# Minibinder design review: an Agenet domain-containing protein

The target is an Agenet domain-containing protein from Dioscorea zingiberensis.

Target sequence: MTRPPGEPFRTGDKVEVSIDEEGFHGSWYEARVARFMPKLARYTIDYETIVVDTEECRPLRETVPASNVRPRPPHLGAAWYAIHQLVDAYHNEGWWTGVVSEVRSGEKYVNVFFPSSGETIAFRTSEVRAHLEWINDRWVVPDPRKTDI

Starting binder sequence: MSLFEALAKNGKHKQFFKKSYKEFLEYIEDIGFKAYNEENFKRLKKQYDYLKKRYNSGEPDDEEREILKLQIEVREQNLEFYQSEFKKKKKKQ

The predicted pose of the binder on its target:
Amino acid sequence: MTRPPGEPFRTGDKVEVSIDEEGFHGSWYEARVARFMPKLARYTIDYETIVVDTEECRPLRETVPASNVRPRPPHLGAAWYAIHQLVDAYHNEGWWTGVVSEVRSGEKYVNVFFPSSGETIAFRTSEVRAHLEWINDRWVVPDPRKTDI
Amino acid sequence: MSLFEALAKNGKHKQFFKKSYKEFLEYIEDIGFKAYNEENFKRLKKQYDYLKKRYNSGEPDDEEREILKLQIEVREQNLEFYQSEFKKKKKKQ
Repeated sequence: MTRPPGEPFRTGDKVEVSIDEEGFHGSWYEARVARFMPKLARYTIDYETIVVDTEECRPLRETVPASNVRPRPPHLGAAWYAIHQLVDAYHNEGWWTGVVSEVRSGEKYVNVFFPSSGETIAFRTSEVRAHLEWINDRWVVPDPRKTDI
Repeated sequence: MSLFEALAKNGKHKQFFKKSYKEFLEYIEDIGFKAYNEENFKRLKKQYDYLKKRYNSGEPDDEEREILKLQIEVREQNLEFYQSEFKKKKKKQ
């Protein structure tokens, strides 16, 4: 069951968080909502995989602007990816926006080019998803020729 | 502790700086016609046609129809890209 549009996320909801700091452009990190602070328009969130203490596995908790929080995108399936397609690739605990530069034999691997760094990295298709943007409470497929990456 | 500090502690930080949109478009153009493959275009077209047929059928519920809409749009943009790159190569010949 999908949450109603326009309603705030509730404690425990699975979300993704964007980061305003330099160097995180195009990234989203998986998290769960800990608390909503309506007067401040902020959420306290716990990151799913990022910990403050590796021995205790205690999740990192942050308070972030509500505008930096979105639902987890829908699963569009791990079907065939096309060269030129905008994707998110799972790398270093987060989803990072890139573009498919090559599709390898058997369609189990794709090369993803990251314009921000100039790197190309190979990923299994299970580590990649179609890039979607959350705009006005809907998922939108952006045009790569008009998207500022 | 910040997100960056937590990631750096485990050697998992990676900083991406925004590059100009022009550099991105130049890269896309360079790989465009190199990537053209008539077999892959036909496969993409078949996937698109299947998704459109299913979307227009009476079988999907509302939730599946929303997923199909996104899947169709992804395929439409990919098809437009391949057709555009093919036209550019014909003009240069």

All structures and outcomes here are predictions from a structural model, and none has been verified by experiment.

## The long loop and its flanking helices

The variant with tyrosine in place of the binder's Phe17, leucine in place of Ile28, valine in place of Ile67 and alanine in place of Phe81 looks, in the model, like a worse binder than the starting design. Position 17, in the loop after helix 1, leaves the target's Glu22. Leu28 in helix 2 loses the target's His84 and Val99, while in helix 4 the smaller Val67 only grazes Pro74 and Leu76, and Ala81 no longer reaches His84. Thinner packing probably explains the result.

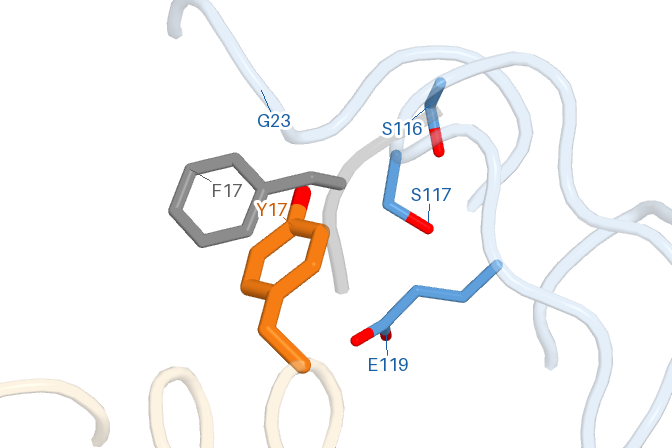
Tyrosine in place of Phe17 near the target's Gly23 and Ser116, with the old side chain gray, the new one orange and target residues blue. These views use one predicted model apiece and draw its polar contacts as dashes; the text follows the consensus of the predictions, so the two can differ.

Given threonine in place of Ser2, leucine in place of Lys14, phenylalanine in place of Tyr21 and tyrosine in place of Arg75, the binder is predicted to bind about as before. Leu14 trades a salt bridge with the target's Glu119 for nonpolar contact with Trp96. Phe21, lacking a hydroxyl, gives up hydrogen bonds to the target's backbone from Pro144 to Thr147 but lies against Thr147 and Asp148. New packing may offset the lost polar contacts. The starting design stays.

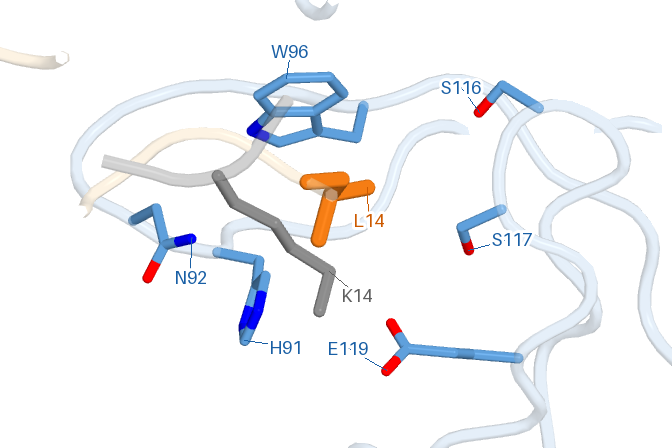
Leucine in place of Lys14, with the target's His91, Trp96 and Glu119.

Bottom line on glutamate in place of Ala6, serine in place of Glu73, arginine in place of Gln77 and phenylalanine in place of Lys88: predicted binding is essentially unaffected. In helix 4, Ser73 still touches the target's Val141, and Arg77 shifts the hydrogen bond from Val141's backbone to Pro142's. Glu6 meets the target's Ile50, while position 88 stays clear of the interface. These look like even exchanges, and none is kept.

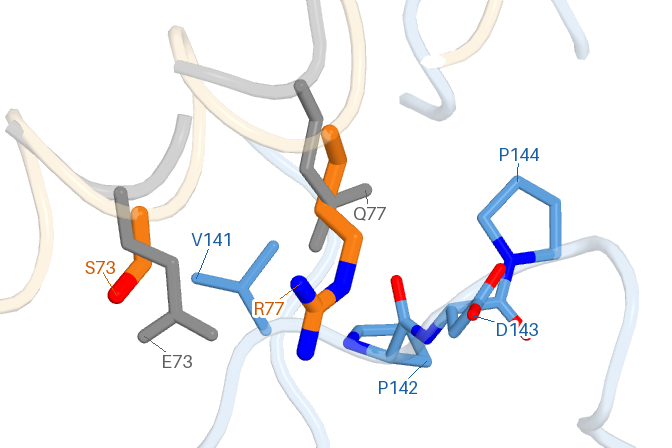
Arginine in place of Gln77 and serine in place of Glu73, beside the target's Val141 to Pro144.

Combining leucine in place of Tyr27, asparagine in place of Gln71, valine in place of Arg75 and lysine in place of Glu85 is predicted to reduce affinity relative to the starting design. Asn71 preserves the hydrogen bond to the backbone of the target's Leu76, and positions 75 and 85 had little contact to lose. The clearest change is in helix 2, where Leu27 loses the target's Phe113, though that alone may not explain the decline.

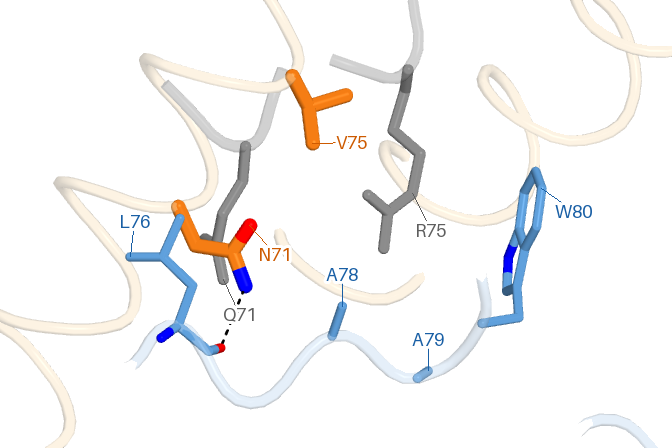
Asparagine in place of Gln71 and valine in place of Arg75, near the target's Leu76 and Trp80.

With glutamine in place of both Ser2 and Leu3, leucine in place of Gln15 and isoleucine in place of the binder's Phe24, the modelled interaction loses strength against the starting design. Leu3 in helix 1 had filled a hydrophobic pocket formed by the target's Ile19, Phe24, Tyr29, Tyr47, Ile50 and Leu60. Polar Gln3 instead hydrogen-bonds to the target's Glu119, and the binder shifts position. Leu15 also loses the target's Gly23, and Ile24 retains only Pro115.

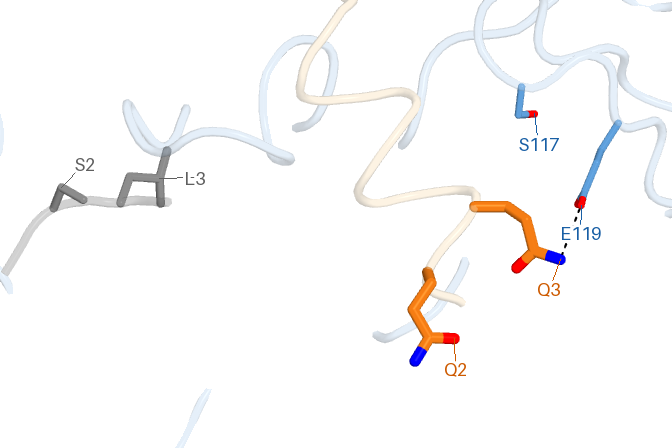
Glutamine in place of Leu3 and Ser2, with the target's Ser117 and Glu119.

With tyrosine in place of His13 and glutamate in place of Gln77, the binder is predicted to underperform the starting design by a wide margin. The model cannot place it reliably. His13, in the loop, had only brushed the target's Asn92, and Gln77 had donated a hydrogen bond to Val141's backbone, which glutamate normally cannot do. These modest contacts do not explain so large a drop.

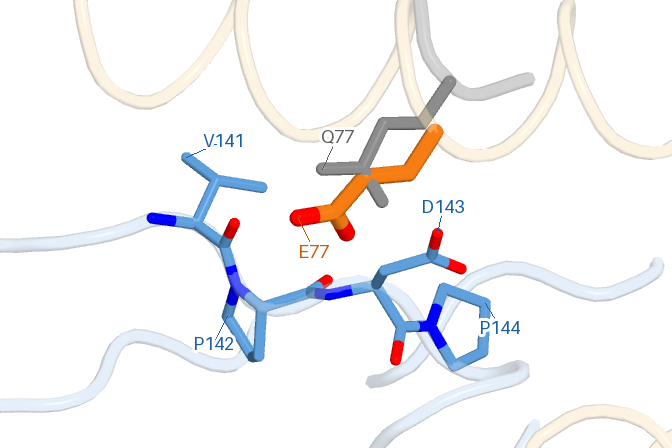
Glutamate in place of Gln77, overlaid on the earlier pose beside the target's Val141 and Asp143.

The variant with glutamine in place of Phe17, isoleucine in place of Lys18, valine in place of Tyr21 and threonine in place of Phe81 is computed to be a worse binder than the starting design. Gln17 leaves the target's Glu22, and Ile18 forfeits a salt bridge with Asp148. Val21 hardly reaches the target's C-terminal loop. Since phenylalanine was tolerated at 21, the ring may matter more than the hydroxyl.

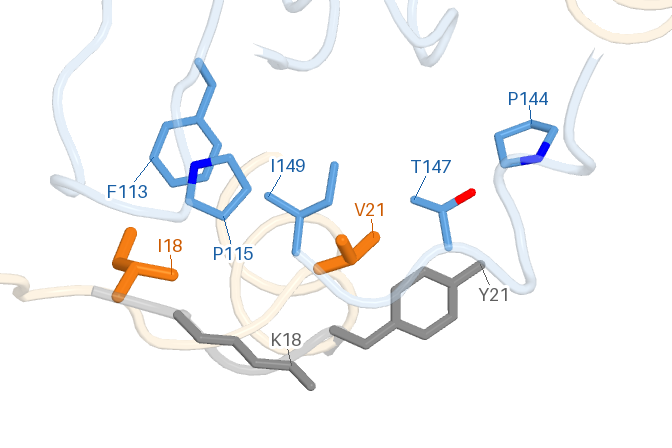
Valine in place of Tyr21 and isoleucine in place of Lys18, near the target's Pro115, Pro144 and Thr147.

## Helix 1, the loop and helix 4

Carrying phenylalanine in place of Leu7, asparagine in place of Arg43, valine in place of Leu70 and proline in place of Gln77, the binder is expected to bind far less readily. No dependable complex emerges. Leu7 had rested against the target's Phe24, Tyr29 and Ile50, Leu70 against Leu76, Leu132 and Trp139, and Arg43 had paired with Glu107. Resizing both leucines could spoil their fit, and proline, lacking a backbone NH, may disrupt helix 4.

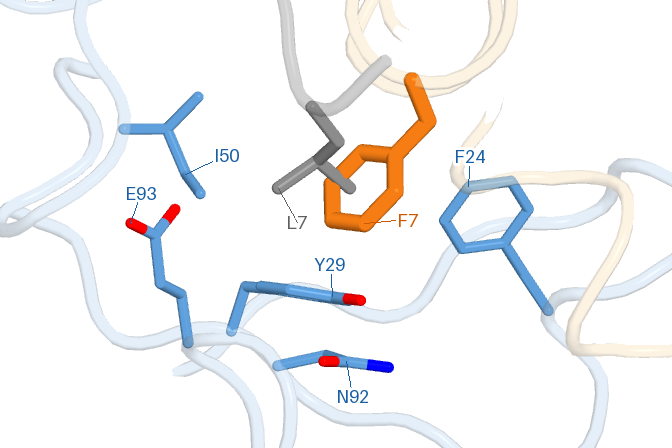
Phenylalanine in place of Leu7, with the target's Phe24, Tyr29 and Ile50.

For valine in place of Leu3, arginine in place of Lys12, phenylalanine in place of Lys18 and methionine in place of the binder's Phe24, the verdict is poorer predicted binding. Shorter Val3 stays in the pocket but loses the target's Tyr29 and Glu62. Arg12 and Phe18 give up salt bridges with the target's Glu93 and Asp148, and Met24 scarcely meets Pro115. The losses are too scattered to blame on one substitution.

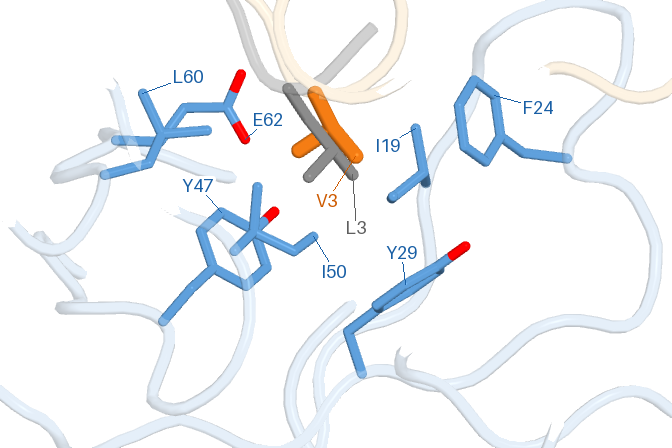
Valine in place of Leu3, among the target's Ile19, Phe24, Tyr29, Tyr47, Ile50 and Leu60.

Introducing tryptophan in place of Phe16, tyrosine in place of the binder's Phe24, phenylalanine in place of Gln47 and glutamate in place of Gln77 is predicted to lower affinity relative to the starting design. Trp16 keeps the loop's contacts around the target's Trp96 and Phe114, and Phe47 stays against Trp80. Tyr24 adds a hydrogen bond to the target's His84, but the binder's Ile28 and Ile31 lose their packing. Glu77 sits near the target's Asp143, where like charges may repel.

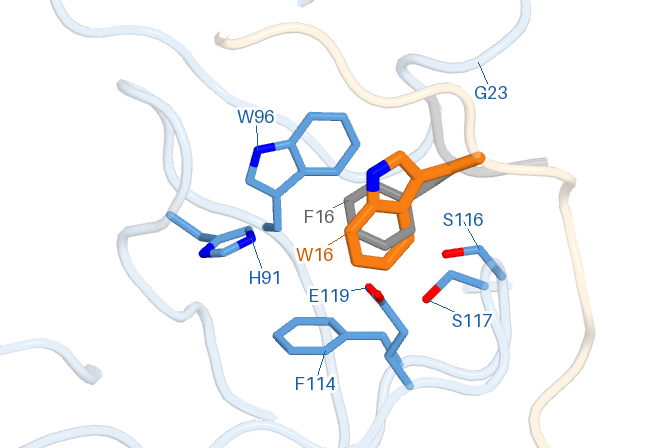
Tryptophan in place of Phe16, beside the target's Trp96, Phe114 and Ser116.

## Helices 2 and 3 with the loop and helix 4

With tyrosine in place of Phe16, arginine in place of Ile28, aspartate in place of Asn40 and glutamate in place of Gln77, the modelled interaction gains strength over the starting design. Tyr16 and Asp40 retain their predecessors' contacts, while Arg28 hydrogen-bonds to the target's His84. Glu77 remains near the target's Asp143 but now forms a salt bridge with Arg145. Because Glu77 also appeared in poorer variants, its value probably depends on its surroundings. This becomes the best design so far, with all four substitutions carried forward.

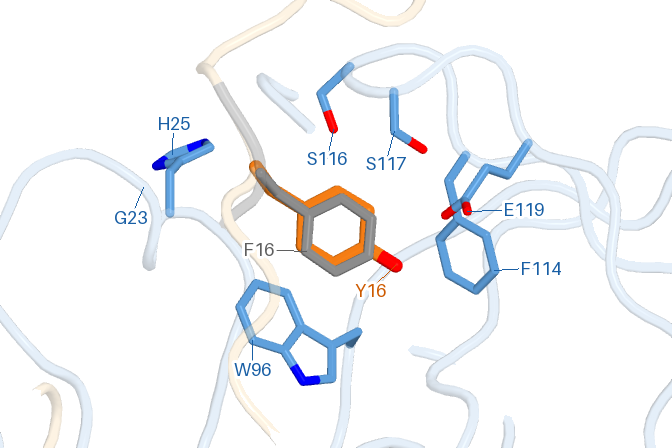
Tyrosine in place of Phe16, with the target's Gly23, Trp96, Phe114 and Glu119.

With tyrosine in place of Lys18, alanine in place of Tyr27, arginine in place of Gln47 and isoleucine in place of Ser84, the binder is predicted to outperform the best design so far. Tyr18 gives up the salt bridge to the target's Asp148 but lies along His25 and Gly26, making a main-chain hydrogen bond to His25. Tyr27 had already lost contact, and Ala27 now meets the target's Pro115. In helix 3, Arg47 settles against the target's Trp80, plausibly favored by a cation–aromatic attraction. Ile84 adds little contact. All four are kept.

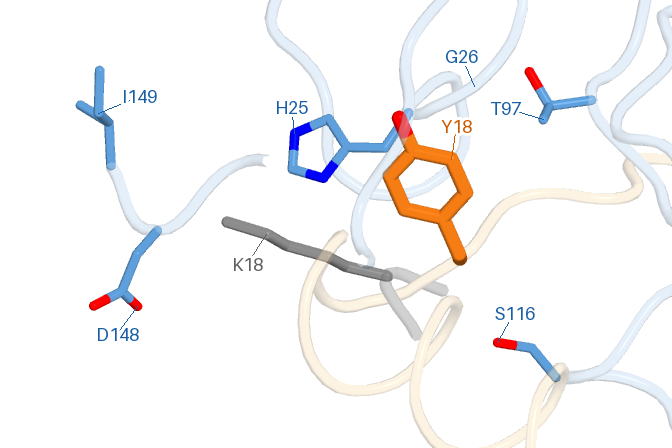
Tyrosine in place of Lys18, near the target's His25, Gly26 and Asp148.

The variant with phenylalanine in place of Leu25, arginine in place of Leu70, and serine in place of both Glu73 and Glu80 looks, by prediction, like a much worse binder than the best design so far. Its placement is uncertain. Leu25 had touched the target's Pro144, and Ser73 was tolerated earlier. A likely problem is Arg70, which brings a charge to the hydrophobic patch at the target's Leu76 and Trp139. Removing Glu80's charge from beside the target's Asp143 does not compensate.

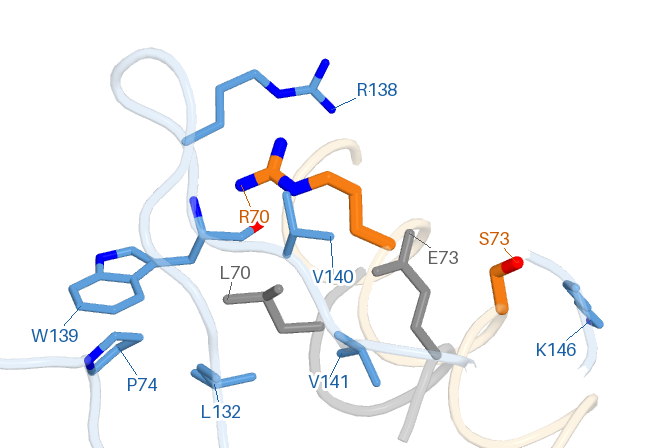
Arginine in place of Leu70 and serine in place of Glu73, overlaid on the earlier pose near the target's Leu132, Trp139 and Val141.

Given leucine in place of Lys19 and threonine in place of Asn78, the binder is predicted to bind more readily than the best design so far. Loop position 19 is marginal before and after, and Thr78 in helix 4 keeps the target's Gln85 while losing Ala82. Neither contact explains the gain, which may be indirect: the binder's Phe17 now meets the target's Ser116, and Tyr21 reaches Leu86. Both substitutions are carried forward.

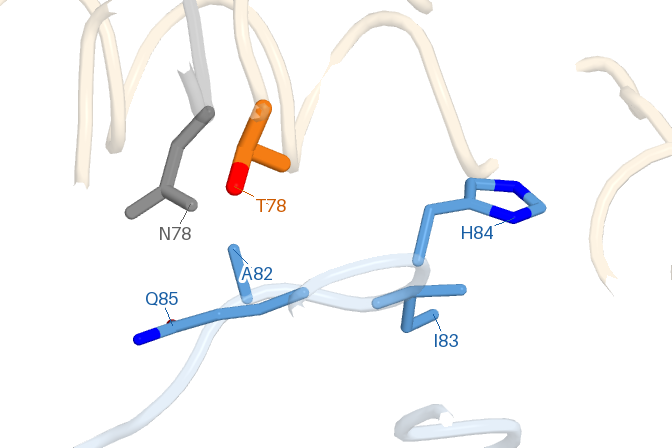
Threonine in place of Asn78, beside the target's Ala82 and Gln85.

## The loop, the N-terminal pocket and helix 4

Bottom line on asparagine in place of Gln15 and lysine in place of Phe17: much poorer predicted binding than the best design so far. Gln15 had hydrogen-bonded to the backbone of the target's Gly23 and touched Trp96, whereas the shorter Asn15 reaches neither. Lys17 hydrogen-bonds to the target's Ser116 through its backbone but loses the ring's packing against Gly23 and His25. The loop seems to need these side chains to seat itself.

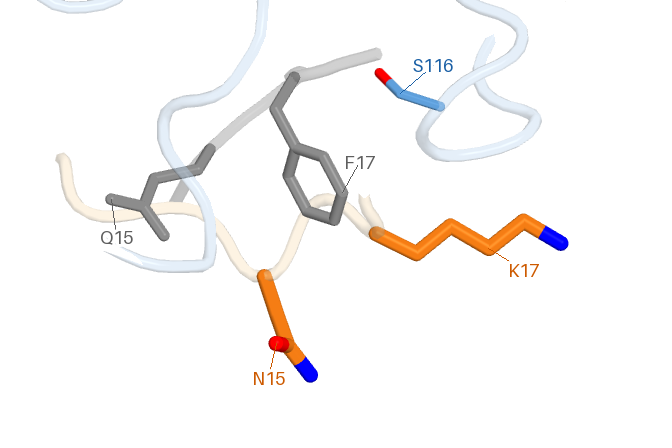
Lysine in place of Phe17 and asparagine in place of Gln15, with the target's Ser116.

The set of tyrosine in place of Lys12, valine in place of Gln15, histidine in place of Ile31 and arginine in place of Thr78 is predicted to reduce affinity sharply relative to the best design so far. The model finds no trustworthy arrangement. Lys12 had touched the target's Asn92 and Glu93, and Ile31 had covered His84, Val99 and Ser101. Valine cannot supply Gln15's side-chain hydrogen bond, and Arg78 might crowd the target's Gln85, but the cause remains open.

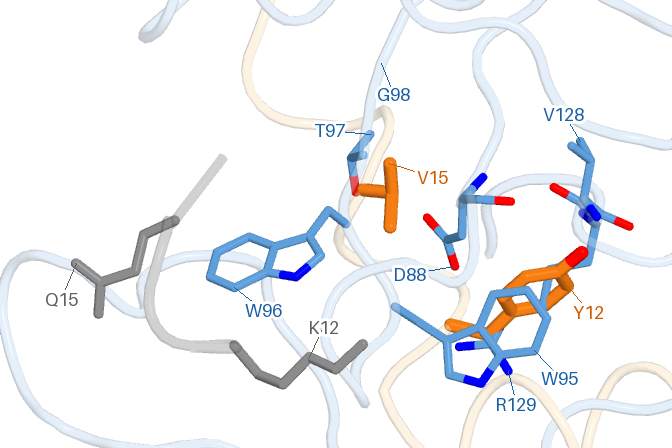
Valine in place of Gln15 and tyrosine in place of Lys12, overlaid on the earlier pose near the target's Trp95, Trp96 and Thr97.

With phenylalanine in place of Leu3, histidine in place of Leu7, asparagine in place of Ile67 and isoleucine in place of Glu73, the modelled interaction loses a great deal of strength against the best design so far. Phe3 and Ile73 keep the old contacts, and His7 adds hydrogen bonds to the target's Tyr29 and Asn92. Asn67 trades packing with the target's Pro74 and Leu76 for a hydrogen bond to His75's backbone. Polar groups on these nonpolar patches may cost more to strip of water than their hydrogen bonds repay.

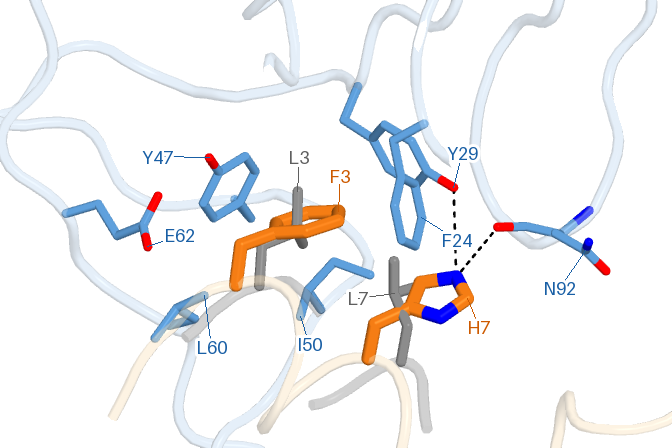
Phenylalanine in place of Leu3 and histidine in place of Leu7, with the target's Phe24, Tyr29, Ile50 and Asn92.

With tryptophan in place of Leu3 and leucine in place of Thr78, the binder is predicted to fall far short of the best design so far. Leu78 still touches the target's Gln85, but Trp3 retains only Leu60 from the pocket. The binder shifts, and its Leu7 loses the target's Tyr29 and Ile50. The indole is probably too bulky for this site.

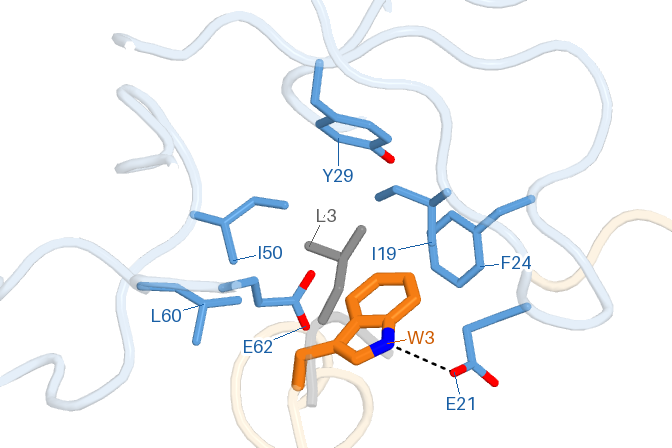
Tryptophan in place of Leu3, near the target's Ile19, Tyr29, Ile50 and Leu60.

## The interface as a whole

The best design overall is the variant that added Leu19 and Thr78 to Tyr16, Tyr18, Ala27, Arg28, Asp40, Arg47, Glu77 and Ile84. It is predicted to bind far better than the starting design, and its interface is modelled with confidence.

Final binder sequence: MSLFEALAKNGKHKQYFYLSYKEFLEAREDIGFKAYNEEDFKRLKKRYDYLKKRYNSGEPDDEEREILKLQIEVREETLEFYQIEFKKKKKKQ

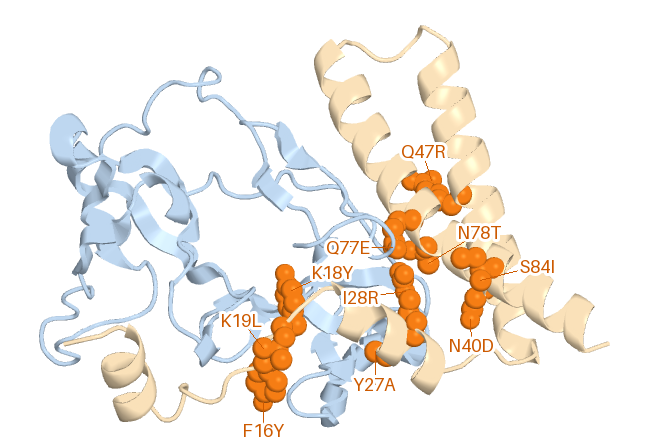
The final complex, with the target pale blue, the binder pale orange and side chains that differ from the start as orange spheres.

Most substitutions were tested together, so preferences at single positions are inferences. The predictions favor leucine at binder positions 3 and 7, in and beside the target's pocket around Tyr29 and Ile50, with Ile67 and Leu70 covering the patch around Leu76. In the loop they favor Gln15 and aromatic residues at 16 to 18, spanning the target's Gly23 to Gly26, Trp96 and Phe114.

In helix 2, the predictions favor a ring at 21 against the target's C-terminal loop, phenylalanine at 24 over Val99 and Pro115, and Arg28 and Ile31 at His84. Elsewhere they favor Arg47 against the target's Trp80, a compact residue at 78, and glutamate at 77 when it can pair with the target's Arg145.

They disfavor resizing the anchoring leucines, putting polar groups on the hydrophobic patches, replacing the binder's Gln15, Phe17 or Phe24, and placing proline within helix 4.